Tuning a nanobody against an anti-sigma factor antagonist

A methionine at the end of a helix stands out in a largely hydrophobic patch on the target, an anti-sigma factor antagonist from Mycobacteriales. All structures and binding effects here are computed, not measured.

Target sequence: MTEQSGDPVTPTAFGIEKSQADHAVVLAVSGEVDMLTAPQLVEAIQTALAAGPPALIVDLSKVDFLASAGMTVLVTANAQVAPPTRFAVVADGPATSRPIKLMGIDSVFPLYRTLDSALSSLAGE

Starting nanobody: QLQLVESGGGLVQPGGSLRLSCEASGFTVSGAFMYWYRQAPGKQRELVAFIVGPGITNYADSVKGRFTISRDNAKNTVYLQMNSLRPEDTAIYYCAKFEFEYGELYSYWGKGTPVTVSS

A model of the two together, with the target as the first chain:
């Protein structure tokens, strides 16, 4: 696996990749989460929750930019999750966890630095 | 020009109630993260509650069950209903709007409304 250290300054295209990890559905988000793209994230979350998974993780590790509209989606999703489904967000960095902390919402939903730590926590360890 | 104007503070006995108002101009409250913060003498300013989106609310543990944040979109106003007030709720209460865009935090504060809970 080669990282592109000399990559041109090209924004990552917005995307959501759904996968399964342990007992969690993982929505791996990439690119920019803003007013234009937030509706797609809402739809993906609602679809995943409708299946009644044991856990839903929104993984922001590949997100380059998280605006207020994206943070609204996360707060709303956390409020809409019904037991026994558990909800968590993965974010670590200036594009994601820093805006969440600056907006004062970092304690509103479970927030982990890595997918592995989110999965360990949701496993009840 | 964006402006937040708080009102409704005052002197109240323990166990009493107050309703704070924050009238906003220059933006619409329904599309924003709207906050109440408070600052007691000698303490850091602390989050009390916020409201966002379709009416999703959040509260500091110290006020849950006693305080209710709400808004009236037609009046472009946010409220904080404070019930069962305690002396430790004594503070200046601030209305705020935070927005994070393009790597920058934009914060807007009212001038505050003082609340004193005392016998």
């Amino acid at each position: 696996m080669t990282e592109q250290s000399g990559d041109p300054v090209t924004p990552t295209a917005f995307g959501i990749e759904k996968s399964q990890a342990d007992h969690a559905v993982v929505l791996a988000v990439s690119g920019e989460v803003d007013m234009l793209t937030a509706p797609q994230l809402v739809e993906a979350i609602q679809t995943a929750l409708a299946a009644g998974p044991p856990a839903l993780i929104v993984d922001l590790s590949k997100v380059d930019f998280l605006a207020s509209a994206g943070m609204t989606v996360l707060v709303t999703a956390n409020a809409q999750v019904a037991p026994p489904t558990r909800f968590a967000v993965v974010a670590d960095g200036p594009a994601t966890s820093r805006p969440i902390k600056l907006m004062g919402i970092d304690s509103v939903f479970p927030l982990y630095r890595t997918l592995d730590s989110a999965l360990s926590s949701l496993a009840g360890e | 020009q964006l402006q937040l104007v708080e009102s409704g503070g005052g002197l109240v006995q323990p166990g009493g109630s107050l309703r704070l108002s924050c009238e906003a101009s220059g933006f619409t409250v329904s599309g924003a993260f709207m906050y109440w913060y408070r600052q007691a003498p000698g303490k850091q300013r602390e989050l009390v509650a916020f409201i966002v989106g379709p009416g999703i609310t959040n509260y500091a543990d110290s006020v849950k069950g006693r305080f209710t944040i709400s808004r009236d979109n037609a009046k472009n106003t946010v409220y904080l209903q404070m019930n069962s007030l305690r002396p430790e709720d004594t503070a200046i209460y601030y209305c705020a709007k935070f927005e994070f865009e393009y790597g920058e935090l934009y914060s807007y504060w009212g001038k505050g409304t003082p609340v004193t809970v005392s016998s």

Numbering runs sequentially along each chain, with no antibody scheme, and residues belong to the binder unless labelled as the target's. Each variant is made from, and compared with, the baseline, the best design so far.

Problem: Asn58 touches target Val108, and Phe98 touches target Met103. With histidine in place of Asn58 and lysine in place of Phe98, is predicted binding tightened or loosened?

Solution: Tightened, by the look of it, and both swaps enter the baseline. Each new residue keeps the same partner, so the contacts do not explain the gain.

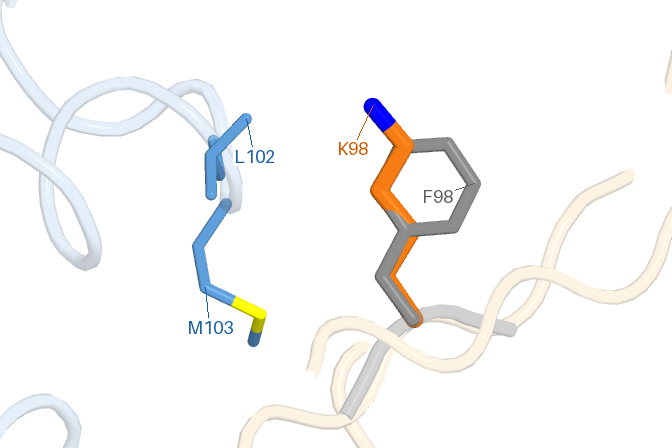
Lysine (new, orange) in place of Phe98 (old, gray), beside target Leu102 and Met103 (blue). The close-ups each come from a single predicted structure, whose polar contacts are dashed; the description keeps to bonds found in a majority of the models.

Problem: Phe100 lies against target Met71, Pro99, Leu102 and Met103, and its backbone hydrogen-bonds to target Ser68. Leu105 touches target Leu102. Should tryptophan in place of Phe100, with asparagine in place of Leu105, be considered a predicted gain of binding?

Solution: No, it is predicted to lose binding. Trp100 keeps the old contacts and, along with Tyr102, gains target Phe65, but Asn105 only grazes target Leu102. Lost hydrophobic contact or the bulkier ring may be responsible.

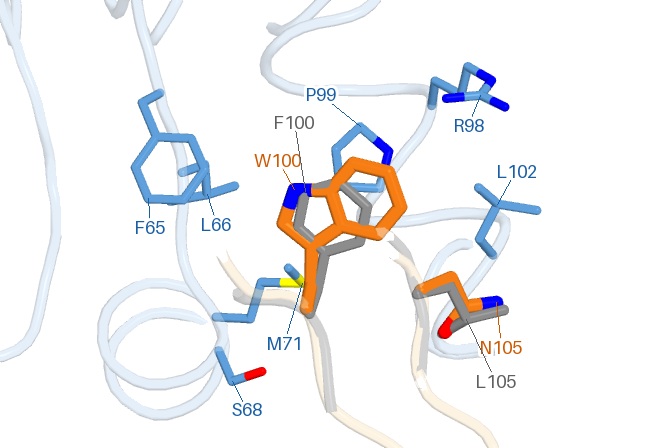
Tryptophan in place of Phe100 and asparagine in place of Leu105, near target Phe65, Met71 and Leu102.

Problem: Phe50 covers target Val75, Ile105 and Val108, Phe100 sits against both target methionines, and Glu101 skims target Phe65, Ala67 and Ser68. Does histidine in place of Phe50, with arginine in place of both Phe100 and Glu101, leave modelled binding better or worse?

Solution: Far worse. No reliable complex is predicted, plausibly because polar and charged groups suit these greasy surfaces poorly.

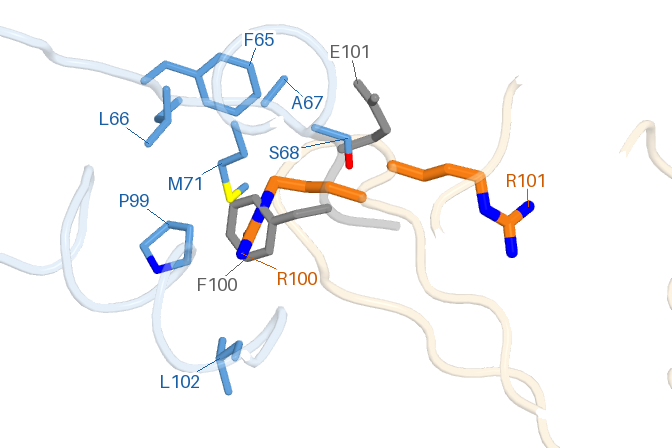
Arginine in place of Phe100 and Glu101, overlaid on the earlier pose near target Phe65, Ser68 and Met71.

Problem: Ile56 touches target Val75, Thr76 and Ala79, and His58 touches target Val108. Is serine in place of Ile56, with methionine in place of His58, enhancing, neutral or detrimental for computed affinity?

Solution: Detrimental. Met58 keeps target Val108 and Val52 gains target Val75, but Ser56 hardly reaches the helix. Serine is probably too small and polar there.

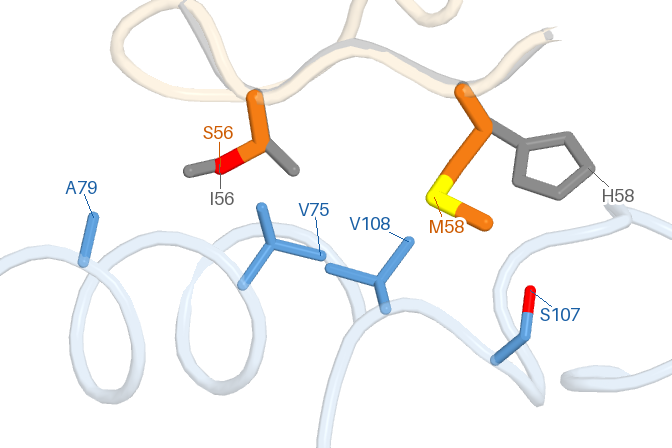
Serine in place of Ile56 and methionine in place of His58, with the old binder overlaid on the new pose, near target Val75, Ala79 and Val108.

Problem: His58 rests on target Val108, and Leu105 on target Leu102. Does a variant with glycine in place of His58 and valine in place of Leu105 gain or lose predicted affinity?

Solution: It loses predicted affinity. Val105 keeps its partner, Gly58 has no lasting contact, and several other contacts rearrange. Reduced cover of target Val108 is a likely cost.

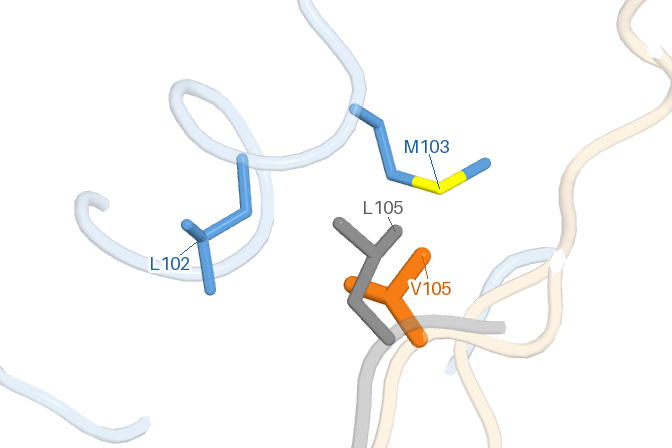
Valine in place of Leu105, beside target Leu102 and Met103.

Problem: Glu99 grazes target Ser68 and Met103, while Phe100 nestles among target Met71, Pro99, Leu102 and Met103. Claim: tryptophan in place of Glu99, with serine in place of Phe100, makes a better predicted binder. Agree or disagree?

Solution: Disagree; it is predicted to bind worse. Trp99 remains peripheral, and Ser100 keeps only the backbone hydrogen bonds. Lys98 gains a hydrogen bond to the backbone of target Leu102 and Leu105 reaches target Met103, but losing the ring apparently outweighs both.

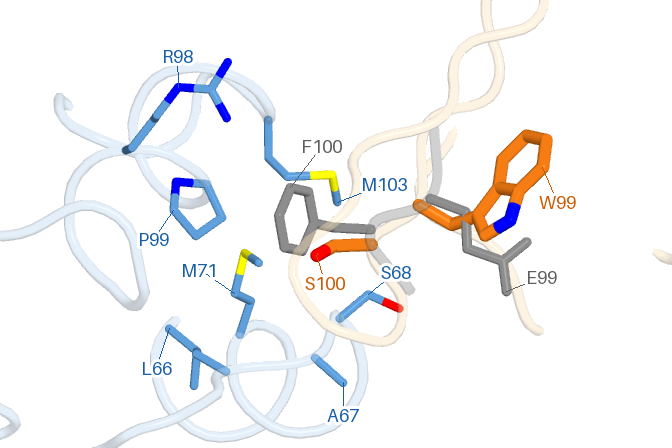
Serine in place of Phe100 and tryptophan in place of Glu99, near target Ser68, Met71 and Met103.

Problem: Phe33 touches target Ser68, Met71, Thr72, Met103 and Ile105. Tyr35 touches target Met103 and hydrogen-bonds to its backbone, and Ile56 lies by target Thr76 and Ala79. With valine in place of Phe33, tryptophan in place of Tyr35 and phenylalanine in place of Ile56, is modelled binding tightened or loosened?

Solution: Greatly loosened, it seems, and no dependable binding position emerges. Resizing three interface side chains together probably spoils the fit.

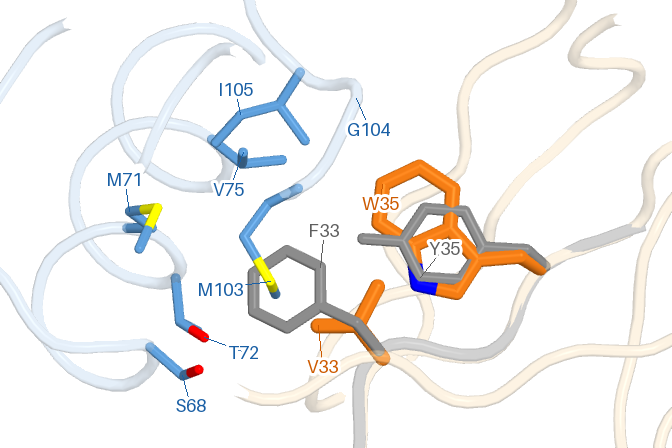
Valine in place of Phe33 and tryptophan in place of Tyr35, overlaid on the earlier pose near target Met71, Met103 and Ile105.

Problem: Ser30 has no consistent target contact, and Pro54 only brushes target Thr76. Should glycine in place of Ser30, with glutamate in place of Pro54, be considered a predicted gain of binding?

Solution: Yes, it gains predicted binding, and both swaps join the baseline. Neither new residue holds onto the target. Val52 gains target Thr72, while Tyr35 keeps only its hydrogen bond to target Met103. The benefit may be indirect, through loop shape.

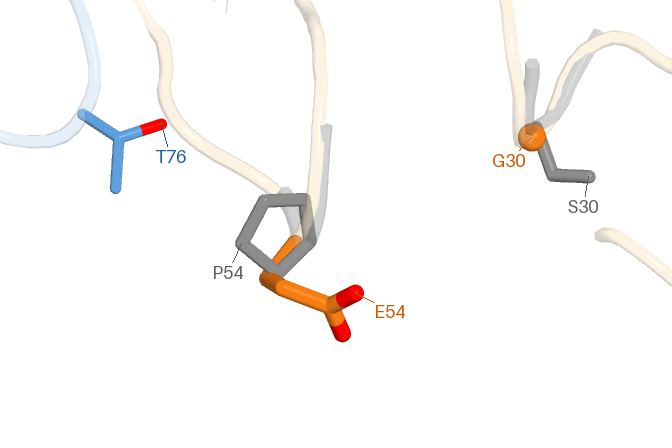
Glutamate in place of Pro54 and glycine in place of Ser30, shown with target Thr76.

Problem: Val52 touches target Thr72, Glu99 skims target Ser68 and Met103, and Phe100 bonds to target Ser68 beside the methionines. Do isoleucine in place of Val52, asparagine in place of Glu99 and leucine in place of Phe100 leave expected binding better or worse?

Solution: Far worse. Ile52 adds target Val75 and Asn99 stays marginal, while Leu100 loses target Leu102 and the backbone-to-backbone bond with target Ser68. Leucine may seat the loop less well, though the other swaps could share the blame.

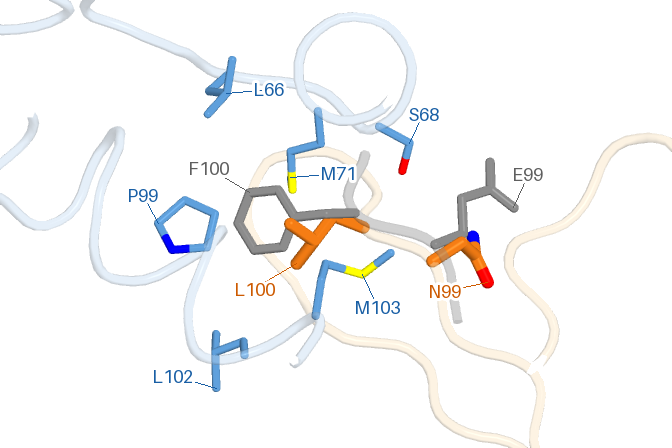
Leucine in place of Phe100 and asparagine in place of Glu99, near target Ser68, Met71 and Leu102.

Problem: Tyr35 hydrogen-bonds to the backbone of target Met103, a residue that Phe100 also touches. Is arginine in place of Tyr35, with histidine in place of Phe100, enhancing, neutral or detrimental for predicted affinity?

Solution: Strongly detrimental. The binder cannot be placed with confidence, perhaps because charge and polarity are costly to bury around the target's methionines.

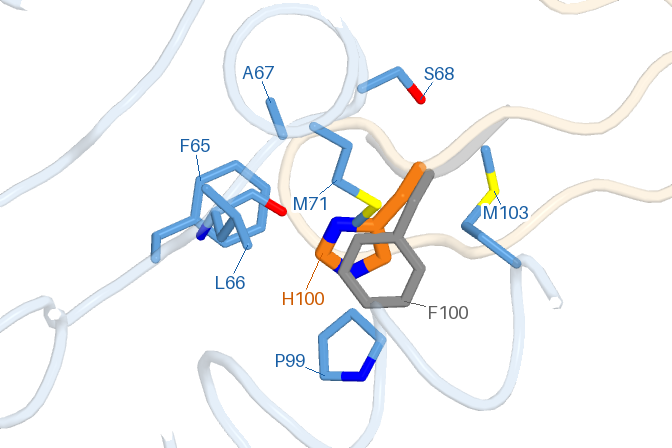
Histidine in place of Phe100, shown with target Ser68, Met71, Pro99 and Met103.

Problem: Tyr35 bonds to target Met103, Gly103 brushes target Phe65, and Leu105 touches target Leu102. Does a variant with phenylalanine in place of Tyr35, serine in place of Gly103 and isoleucine in place of Leu105 gain or lose computed affinity?

Solution: It loses computed affinity. Phe35 meets target Ile105, Ser103 stays marginal, and Ile105 adds target Met103. Phenylalanine lacks tyrosine's hydroxyl, so the missing hydrogen bond is a likely cause.

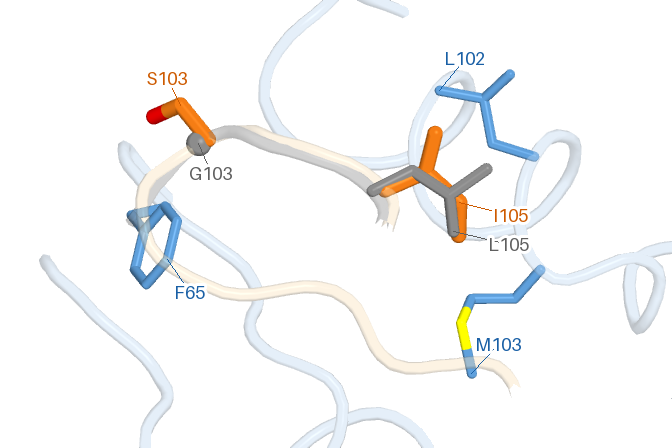
Isoleucine in place of Leu105 and serine in place of Gly103, near target Phe65, Leu102 and Met103.

Problem: Phe33 spans the patch from target Ser68 to target Ile105, and Tyr35 bonds to target Met103. Claim: isoleucine in place of Phe33, with serine in place of Tyr35, improves predicted binding. Agree or disagree?

Solution: Disagree; predicted binding is far worse, with no trustworthy arrangement of the chains. The smaller side chains probably leave the centre of the interface unfilled.

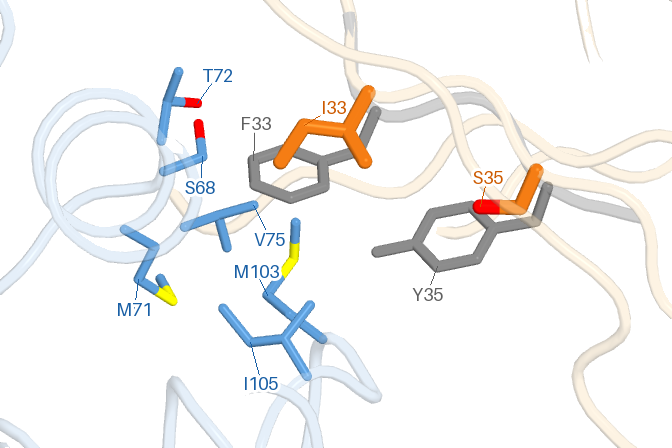
Isoleucine in place of Phe33 and serine in place of Tyr35, shown with target Met71, Met103 and Ile105.

Problem: Tyr102 grazes target Phe65, while Tyr106 and Ser107 make no lasting contact. With histidine in place of Tyr102, serine in place of Tyr106 and glutamate in place of Ser107, is predicted binding tightened or loosened?

Solution: Tightened, apparently, and all three swaps enter the baseline. Their own contacts are unchanged. Elsewhere, Phe33 gains target Val75, Tyr35 settles against target Met103 again, and Phe100 loses target Leu102, suggesting an indirect adjustment of the fit.

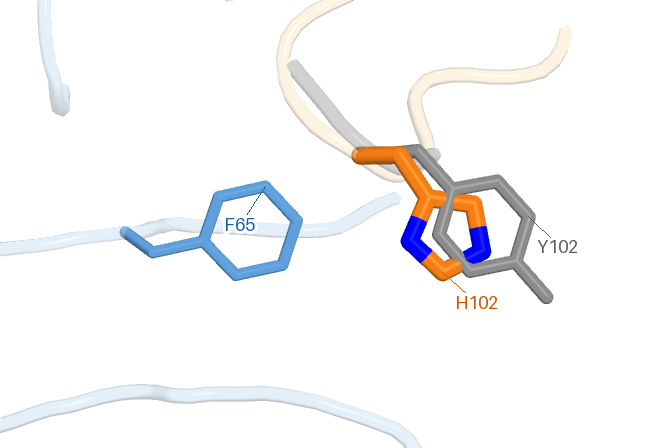
Histidine in place of Tyr102, beside target Phe65.

Problem: Glu54 has no regular partner, His58 touches target Val108, and His102 skims target Phe65. Should proline in place of Glu54, asparagine in place of His58 and tyrosine in place of His102 be considered a predicted gain of binding?

Solution: No, these reversions lose predicted binding. Pro54 meets target Thr76 and the other two keep their partners. However, Phe33 loses target Val75, Val52 loses target Thr72, and Lys98 loses the hydrogen bond to target Leu102 that it makes in this baseline. These indirect losses may explain the result.

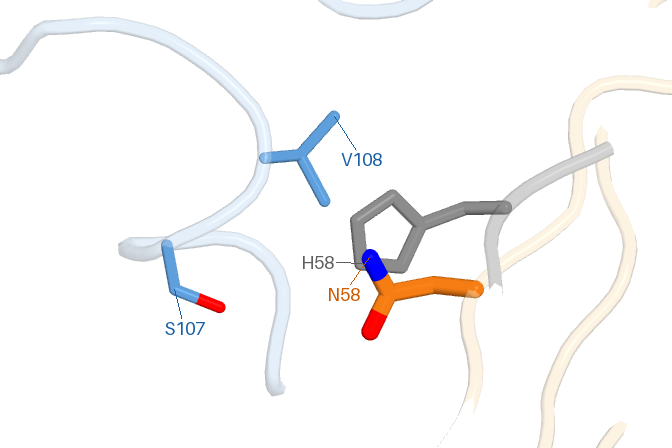
Asparagine in place of His58, beside target Ser107 and Val108.

Problem: Phe100 touches target Met71, Pro99 and Met103 and bonds to target Ser68. His102 brushes target Phe65, and Glu107 has no stable contact. Do valine in place of Phe100, tyrosine in place of His102 and serine in place of Glu107 leave modelled binding better or worse?

Solution: Worse. Val100 keeps the same partners and Tyr102 leans on target Phe65, so the contacts offer no clear explanation. Valine may fill the space less completely.

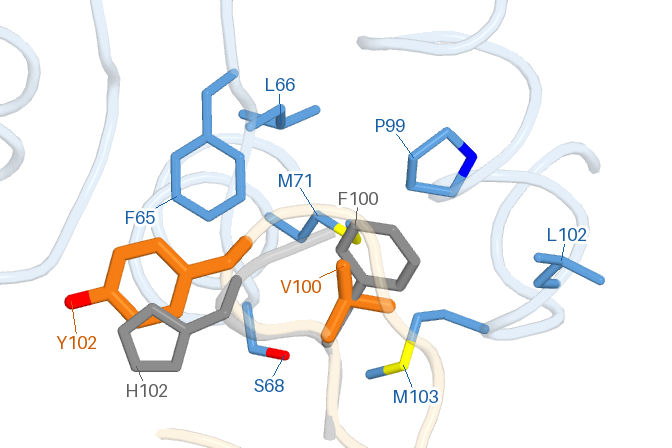
Valine in place of Phe100 and tyrosine in place of His102, near target Phe65, Met71 and Met103.

Problem: Val52 touches target Thr72, while Lys98 touches target Met103 and hydrogen-bonds to the backbone of target Leu102. Does a variant with isoleucine in place of both Val52 and Lys98 gain or lose predicted affinity?

Solution: It loses a great deal. Ile98 keeps target Met103 but cannot make the hydrogen bond, and Ile52 gains target Val75 as Phe33 loses it. The missing bond, crowding by Ile52, or both may be responsible.

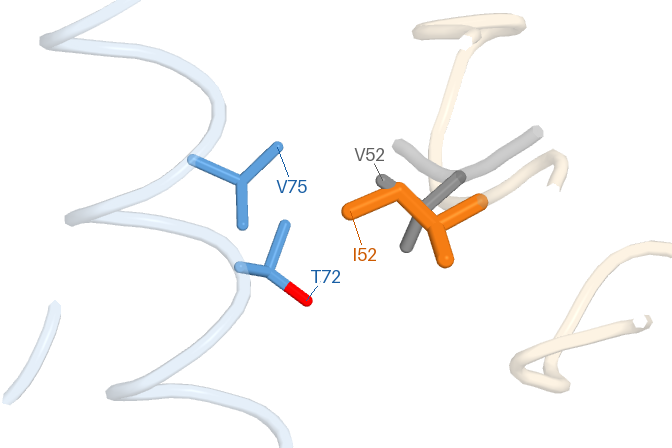
Isoleucine in place of Val52, beside target Thr72 and Val75.

The best design overall carries Gly30, Glu54, His58, Lys98, His102, Ser106 and Glu107. It is predicted to bind far better than the starting nanobody, with a confidently modelled interface.

Final sequence: QLQLVESGGGLVQPGGSLRLSCEASGFTVGGAFMYWYRQAPGKQRELVAFIVGEGITHYADSVKGRFTISRDNAKNTVYLQMNSLRPEDTAIYYCAKKEFEHGELSEYWGKGTPVTVSS

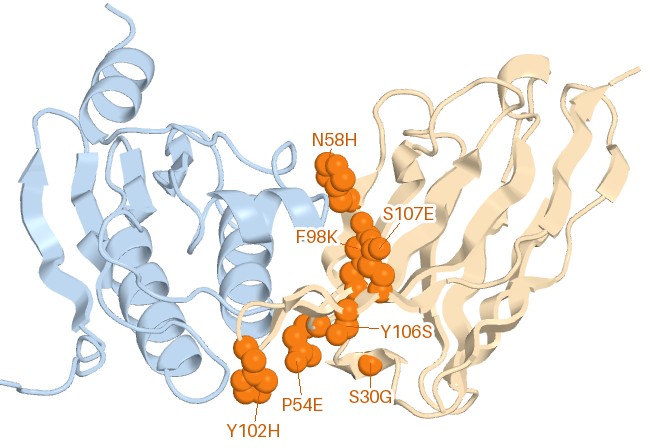
The final complex, with the target pale blue, the binder pale orange and side chains that differ from the start as orange spheres.

The predictions favor an aromatic core around target Met71 and Met103: phenylalanine at binder position 33, tyrosine at 35 to bond with the target's backbone, and phenylalanine at 100, its own backbone bonded to target Ser68. Around that core they favor hydrophobic Phe50, Val52, Ile56 and Leu105, with His58 against target Val108 and Lys98 reaching the backbone of target Leu102. Swaps at the loop margins can help without adding contacts of their own.

The predictions argue against shrinking the core rings or making them polar or charged, putting small or polar residues at 56 or 105, and removing the side chain at 58. Both variants with isoleucine at 52 also fare far worse. Because every variant combines swaps, each of these single-position preferences remains an inference.